Designing a minibinder against a Parcubacteria ROK family protein

This site on a ROK family protein from the Parcubacteria group posed a mixed chemical problem. A strand offering backbone hydrogen bonds and aromatic side chains lay beside a helix rich in charged and polar residues, and an 84-residue minibinder had to meet both. All structures and binding effects described here were computed, not measured.

Target sequence: MYKLGIDVGGTKIKAILLDNKSKPHFAFNIATPKNKKAFLKNLESEIKNIIQKYKISGIGVGLPGIIDMKHGILIKSPNLPFLNNWQARKLFSRFSKNIAIDNDSRCFLRAEATLDVGHRYKNIVALTIGTGIGGGIMIDKKIYCGKNFSTGEFGHMIIDGKKTFEKLGARKTVLNLKKRNEIIGISVANLINAFNPEIVILGGGGIFSGDIKIKSVKKTASKFIMSPLAKNTPVVKGKLGENSQAIGAALLLK

Starting binder sequence: PRPGEILRVQEVPVESGGMRFVLEIVVEGSENPDLLRYSARIIDERGNVWKYERLVPKDDPDNDRYVLRVLRDYVRRIVEAARS

The predicted pose of the binder on its target:
Amino acid sequence: MYKLGIDVGGTKIKAILLDNKSKPHFAFNIATPKNKKAFLKNLESEIKNIIQKYKISGIGVGLPGIIDMKHGILIKSPNLPFLNNWQARKLFSRFSKNIAIDNDSRCFLRAEATLDVGHRYKNIVALTIGTGIGGGIMIDKKIYCGKNFSTGEFGHMIIDGKKTFEKLGARKTVLNLKKRNEIIGISVANLINAFNPEIVILGGGGIFSGDIKIKSVKKTASKFIMSPLAKNTPVVKGKLGENSQAIGAALLLK
Amino acid sequence: PRPGEILRVQEVPVESGGMRFVLEIVVEGSENPDLLRYSARIIDERGNVWKYERLVPKDDPDNDRYVLRVLRDYVRRIVEAARS
Repeated sequence: MYKLGIDVGGTKIKAILLDNKSKPHFAFNIATPKNKKAFLKNLESEIKNIIQKYKISGIGVGLPGIIDMKHGILIKSPNLPFLNNWQARKLFSRFSKNIAIDNDSRCFLRAEATLDVGHRYKNIVALTIGTGIGGGIMIDKKIYCGKNFSTGEFGHMIIDGKKTFEKLGARKTVLNLKKRNEIIGISVANLINAFNPEIVILGGGGIFSGDIKIKSVKKTASKFIMSPLAKNTPVVKGKLGENSQAIGAALLLK
Repeated sequence: PRPGEILRVQEVPVESGGMRFVLEIVVEGSENPDLLRYSARIIDERGNVWKYERLVPKDDPDNDRYVLRVLRDYVRRIVEAARS
């Protein structure tokens, strides 16, 4: 039996099957539909096509935005507003009794921490930098979710007077690439100062496109890291590639 | 196969709801040595293009039939959306 992981993105929906050794067995992507009716129809059809061929043990789902984890509801998704208040667990429960849902950026952290660059670390900060900025925190080998499963909203830190990290650091920033990289470095330093992680893992389209330079980010961060003991904290790219969030979604399943 | 090594290229005509399409299918090695990449372009008579991609187990003899069924299902959904 396979774990099905689904990453619901603003541009693409990605899915992956993991075997019992967490190795990829099957994957797909489709363009994210632009309205709710088409979104649900295409998503349901793709799940049906997978289940007709493969026996699944459950469905793990990474969603963009704020999730009511108790009820499995996507409360708010700025990138997909037609999905606001979507009863996501209810839809997926039609296909499996074993459903797990989390925020897309925490799925990125889960994948890299379990299977790749983070696997030997217990205290990790992750950032996803693309159209928006998300993140996650692992403390003592456990992803920290907080009271309401709303942790990791690092894009909403205020870092330049009135402006958020996301406003200044995400893809549609008004800053040139040099200043965008500096803002990311400042934010990394803030997170290192606040959490003292063993490693910072960066992902998302801005990192994989090459627009964001790890060397530049580290150089700026070093100027603002307070503790001499933290100056050499590794800052690295995630290595699981474009399916890392779908992998992390599958890994939500027991 | 090596990543990106092309193993097969196919064109498959499909009709659905009175509309005609061509499926352009490329089968190639993926970055995972145990998986093949099926990349498809669904092209209607006006030149509109829908893209499809799947990674499938390299040693499954049912891959072509499965992918074609999924692609035909996708064409039916495209036709249905155009009529709503």

The binder's fourth strand ran alongside the target strand, and its helix faced the target helix. Each variant was made from, and compared with, the parent sequence, meaning the best design up to that point.

The first variant carried Y52H in the binder's fourth strand, where the tyrosine had no stable contact with the target. The mutation was expected to raise affinity greatly. The histidine packed against target I30 and hydrogen-bonded to target E46, suggesting that a smaller polar ring suited this boundary between nonpolar and acidic residues. Y52H entered the parent sequence.

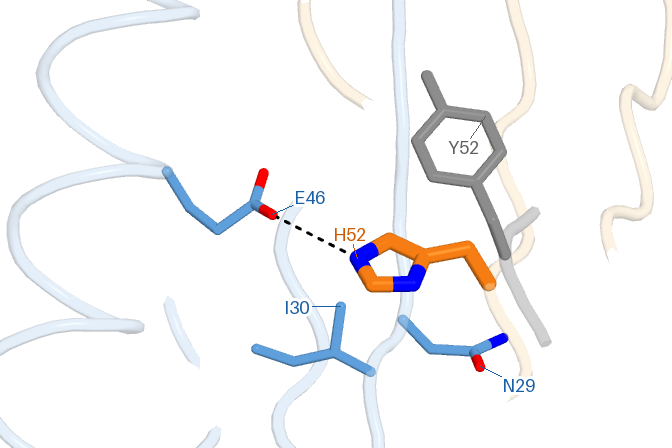
Y52H with target N29, I30 and E46, showing the old side chain in gray, the new one in orange and target residues in blue. Dashes in these pictures mark polar contacts in a single prediction; the text goes by what most predictions agree on, which may be fewer bonds.

L35M changed a third-strand leucine that rested against target H25. This binder was predicted to be looser than the parent. The methionine reached target P24, H25 and F26, but binder H52 lost its hydrogen bond to target E46. The wider contact may not have repaid that loss or the cost of ordering a more flexible side chain.

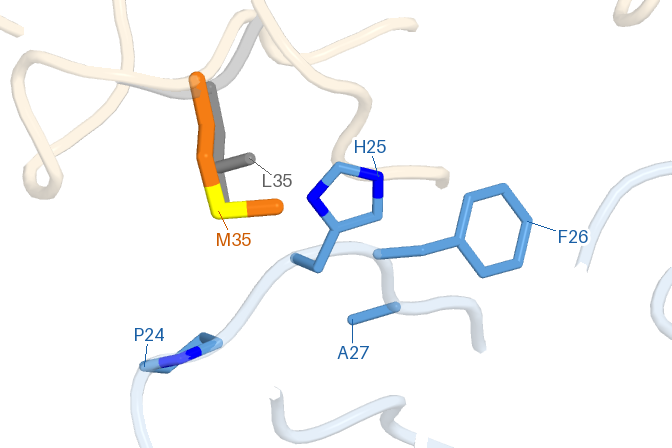
L35M with target P24, H25, F26 and A27.

L55F/Y66M altered both strand and helix. Binder L55 packed against target A27 and shared a backbone hydrogen bond with it, while binder Y66 lay against target F26, N49 and K53 and hydrogen-bonded to the N49 backbone. The modelled interaction lost strength. F55 kept the leucine's contacts, but M66 only grazed target F26, and the binder H52 hydrogen bond disappeared. Losing the tyrosine was the likelier cause, although the mutations were not separated.

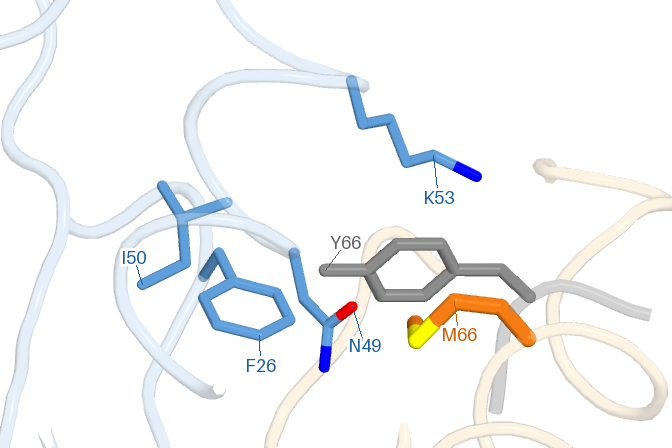
Y66M with target F26, N49, I50 and K53.

R54G/R77E replaced two binder arginines. In the fourth strand, R54 touched target F28 and formed a salt bridge with target E46; in the helix, R77 packed against and hydrogen-bonded to target S45. The pair was expected to lower affinity sharply, and no reliable binding arrangement emerged. Glycine may have loosened the strand, and glutamate may have been repelled by target E46.

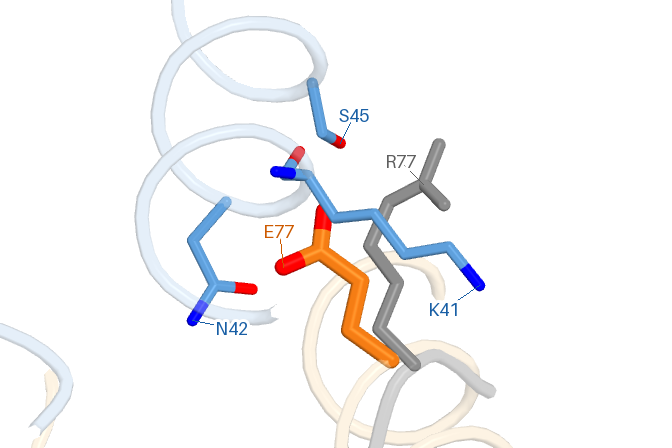
R77E, overlaid on the parent's pose, with target K41, N42 and S45.

V70S replaced a helix valine that sat against target N49. The prediction was for looser binding. The serine only brushed target E46. Binder L35 gained contact with target P24, but binder H52 lost both its contacts and binder Y66 lost its hydrogen bond. The valine's nonpolar bulk probably helped seat the surrounding interface.

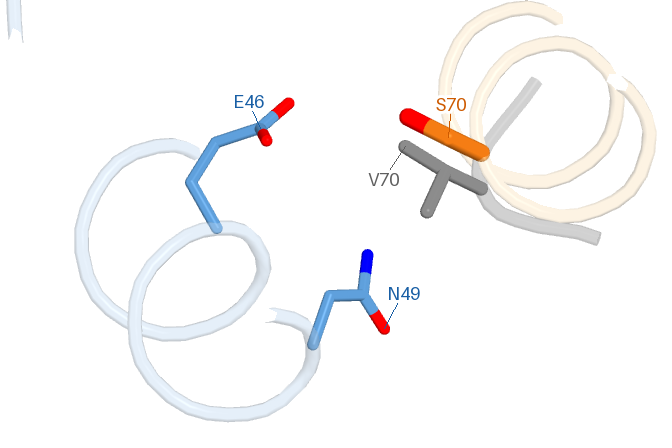
V70S with target E46 and N49.

N32D changed a loop asparagine that was just within reach of target P24. The computed interaction weakened greatly. The aspartate made only marginal contact with target K23 and P24, and binder H52 again lost its hydrogen bond. These contacts did not explain so large an effect.

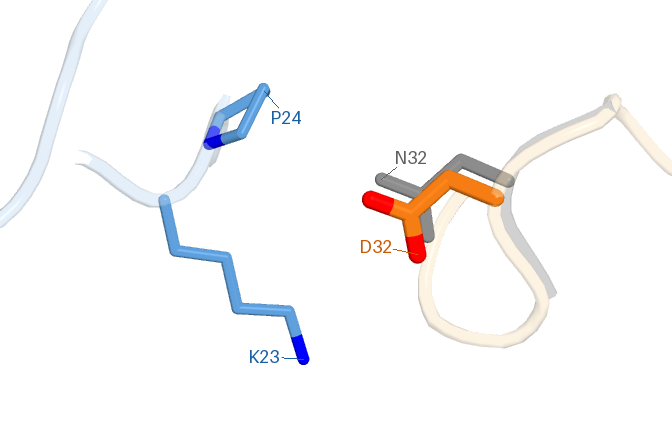
N32D with target K23 and P24.

D60E lengthened a loop aspartate that formed a salt bridge with target K53. It was expected to lower affinity. The glutamate kept that bridge and added packing and a hydrogen bond with target Y54, while binder L35 reached target P24. However, the binder lost the D62 bridge to target K53, the Y66 packing against target N49 and the H52 hydrogen bond. The longer side chain seemed to win local contacts at the expense of the wider network.

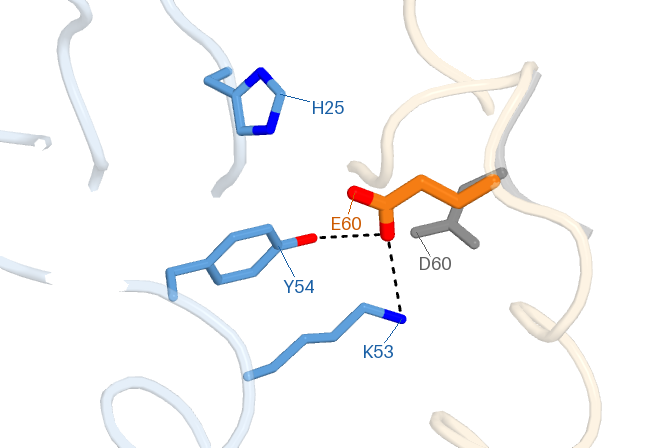
D60E with target H25, K53 and Y54.

K51E/R54M replaced two positive residues in the fourth strand. K51 had no lasting target contact, whereas R54 touched target F28 and paired with target E46. This binder was predicted to be far tighter than the parent. M54 packed against target F26 and F28, and E51 lay at the fringe of target K12, N29, I30 and A31. Binder H52 gained packing with target F28 and E46, as did binder L35 with target P24.

Covering two phenylalanines with a nonpolar side chain may have been worth more than the salt bridge, and removing a positive charge near target K12 may also have helped. Neither mutation was tested alone, and both joined Y52H in the parent sequence.

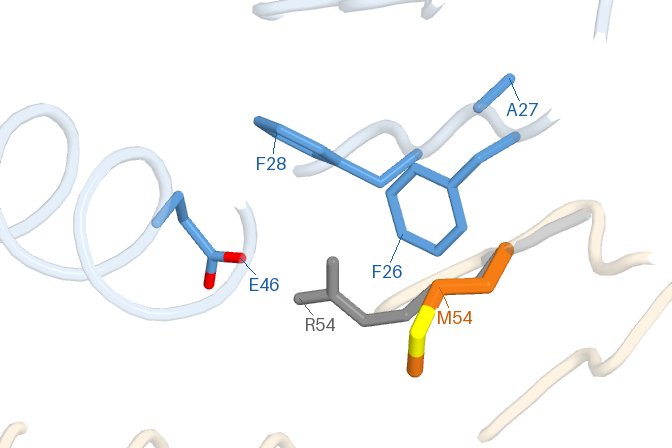
R54M with target F26, A27, F28 and E46.

Y66K replaced the helix tyrosine that spanned target F26, N49 and K53 and hydrogen-bonded to the N49 backbone. The modelled interaction lost much of its strength, and the binder could not be placed with confidence. Lysine lacked the ring's broad packing surface and probably brought a like charge close to target K53.

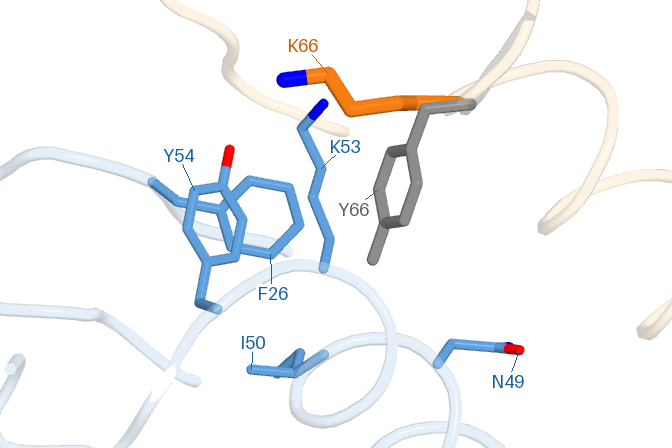
Y66K, overlaid on the parent's pose, with target F26, N49, I50, K53 and Y54.

Y66K/R69K combined that mutation with a change to a helix arginine that leaned on target Q52. Affinity was expected to fall steeply, again with no dependable model of the complex. Y66K had been enough to do this alone, so the result said little about R69K except that it offered no rescue.

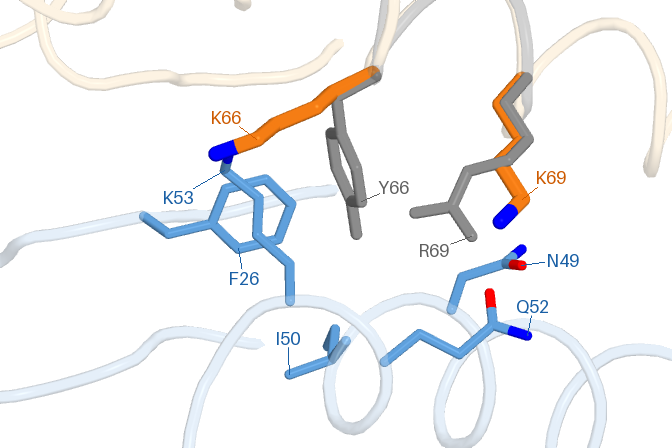
Y66K/R69K, overlaid on the parent's pose, with target F26, N49, I50, Q52 and K53.

E53T changed a fourth-strand glutamate that held target N29 through a backbone pairing and a further hydrogen bond. The variant was predicted to be about on par with the parent, which was retained. Threonine kept only the backbone bond, suggesting that the other added little.

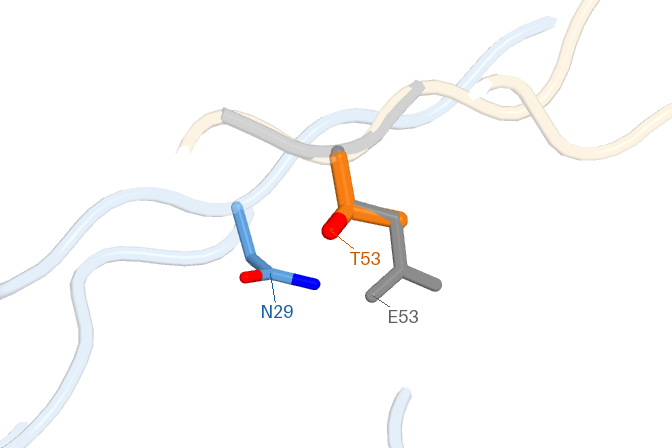
E53T with target N29.

L55R/P57S changed the fourth-strand leucine paired with target A27 and the nearby proline resting on target H25. The computed interaction was weaker than the parent's. R55 preserved the leucine's contacts and added a salt bridge to target E242, while S57 scarcely reached target H25. The new bridge may have been too little to offset losing the proline's packing and rigidity, though either mutation could have been responsible.

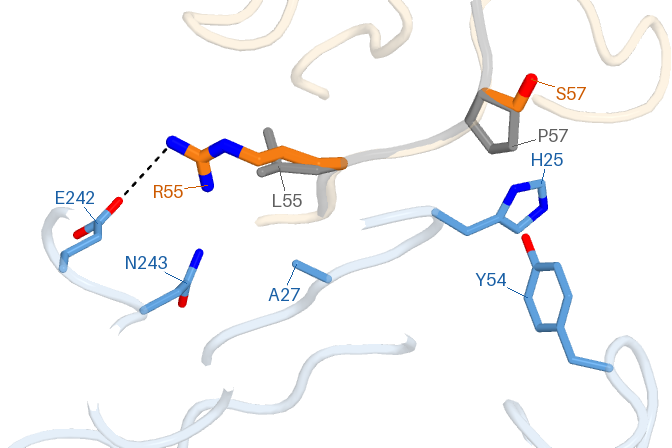
L55R/P57S with target H25, A27, Y54, E242 and N243.

L55K/R77Q changed the same leucine along with binder R77, which in this parent lay along target K41, N42 and S45, hydrogen-bonded to N42 and formed a salt bridge with target E46. The pair was expected to lower affinity. K55 kept the contacts with target A27 and bridged to target E242, while Q77 kept the packing but neither polar bond. Binder Y74 gained contact with target I30, but binder H52 left target F28 and binder E53 lost its extra hydrogen bond. Losing the arginine's polar bonds was a plausible cause, although a cost from positive charge at position 55 could not be excluded.

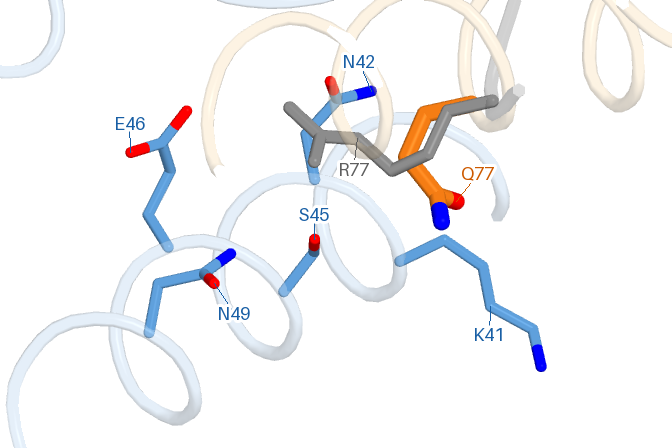
R77Q with target K41, N42, S45, E46 and N49.

E51M replaced the strand glutamate that skirted target K12, N29, I30 and A31. Predicted binding was about level with the parent, so E51 stayed. Methionine lightly touched the last three of those residues but not target K12, implying that a negative charge here was not essential.

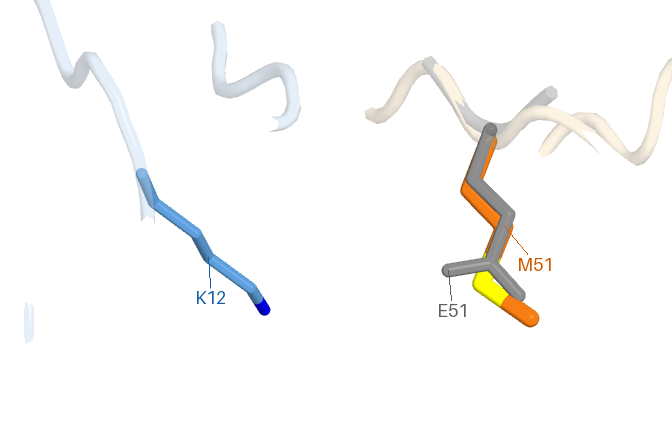
E51M with target K12.

E53D shortened the strand glutamate that hydrogen-bonded to target N29. The modelled interaction roughly kept its strength, and the parent was unchanged. Like threonine, aspartate retained just the backbone bond, supporting the view that this position worked mainly through strand pairing.

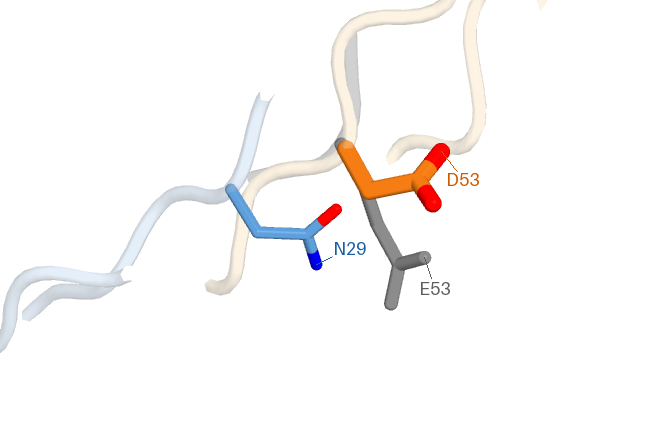
E53D with target N29.

L55Q put a neutral polar side chain in place of the leucine against target A27. It was expected to leave affinity essentially intact and was not carried forward. Glutamine kept both the packing and the backbone bond, so a nonpolar side chain seemed unnecessary. Binder L35 and M54 lost contact with target P24 and F28, respectively, at no evident cost.

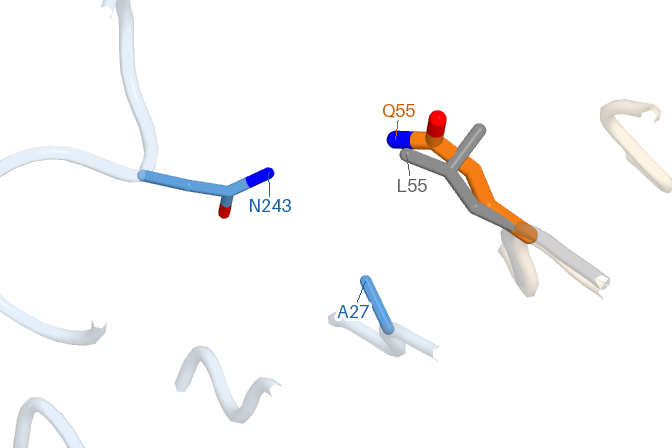
L55Q with target A27 and N243.

L55F/P57M enlarged the two strand residues that met target A27 and H25. This binder was predicted to be about as tight as the parent and did not replace it. Both new residues kept their predecessors' contacts, which probably accounted for the tolerance. Binder E53 gained packing against target N29, while binder L35 and M54 again lost target P24 and F28.

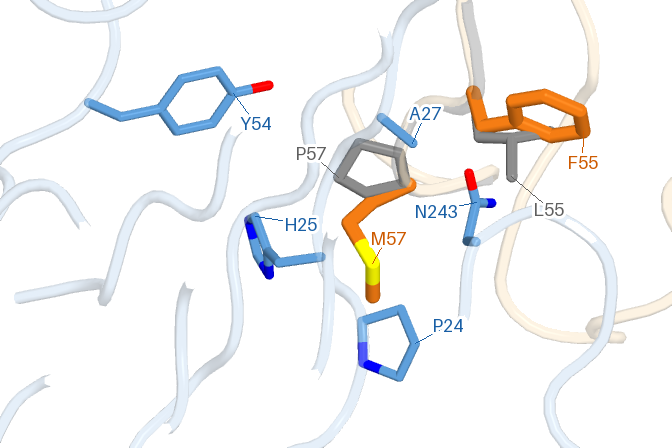
L55F/P57M with target P24, H25, A27, Y54 and N243.

The best design overall was K51E/Y52H/R54M, which had a confidently modelled interface and was predicted to bind far better than the starting binder.

Final binder sequence: PRPGEILRVQEVPVESGGMRFVLEIVVEGSENPDLLRYSARIIDERGNVWEHEMLVPKDDPDNDRYVLRVLRDYVRRIVEAARS

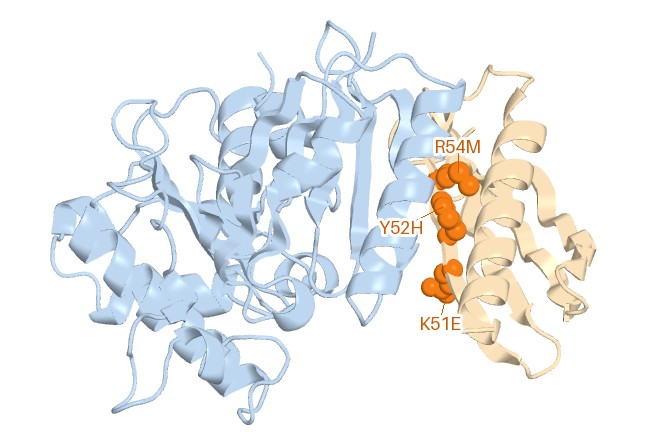
The final complex, with the target in pale blue, the binder in pale orange and the side chains of K51E/Y52H/R54M as orange spheres.

Against this target, the predictions favored a binder strand paired through the backbone at positions 53 and 55 with target N29 and A27. Along it, they favored a compact polar ring at 52, between target I30 and E46, and methionine at 54 over the target phenylalanines, tested only together with removal of the lysine at 51. Position 51 accepted glutamate or methionine, 53 accepted glutamate, aspartate or threonine, and 55 accepted neutral leucine, glutamine or, alongside P57M, phenylalanine. In the binder helix, the preferred designs kept tyrosine at 66 across target F26, N49 and K53, a nonpolar valine at 70 and arginine at 77 near target E46, with aspartates at 60 and 62 sharing target K53.

The predictions argued most strongly against Y66K, N32D and R54G/R77E, and also against L35M, D60E, V70S, L55F/Y66M and both combinations that put a positive charge at 55. Added contacts or salt bridges were not enough when established interactions were lost elsewhere.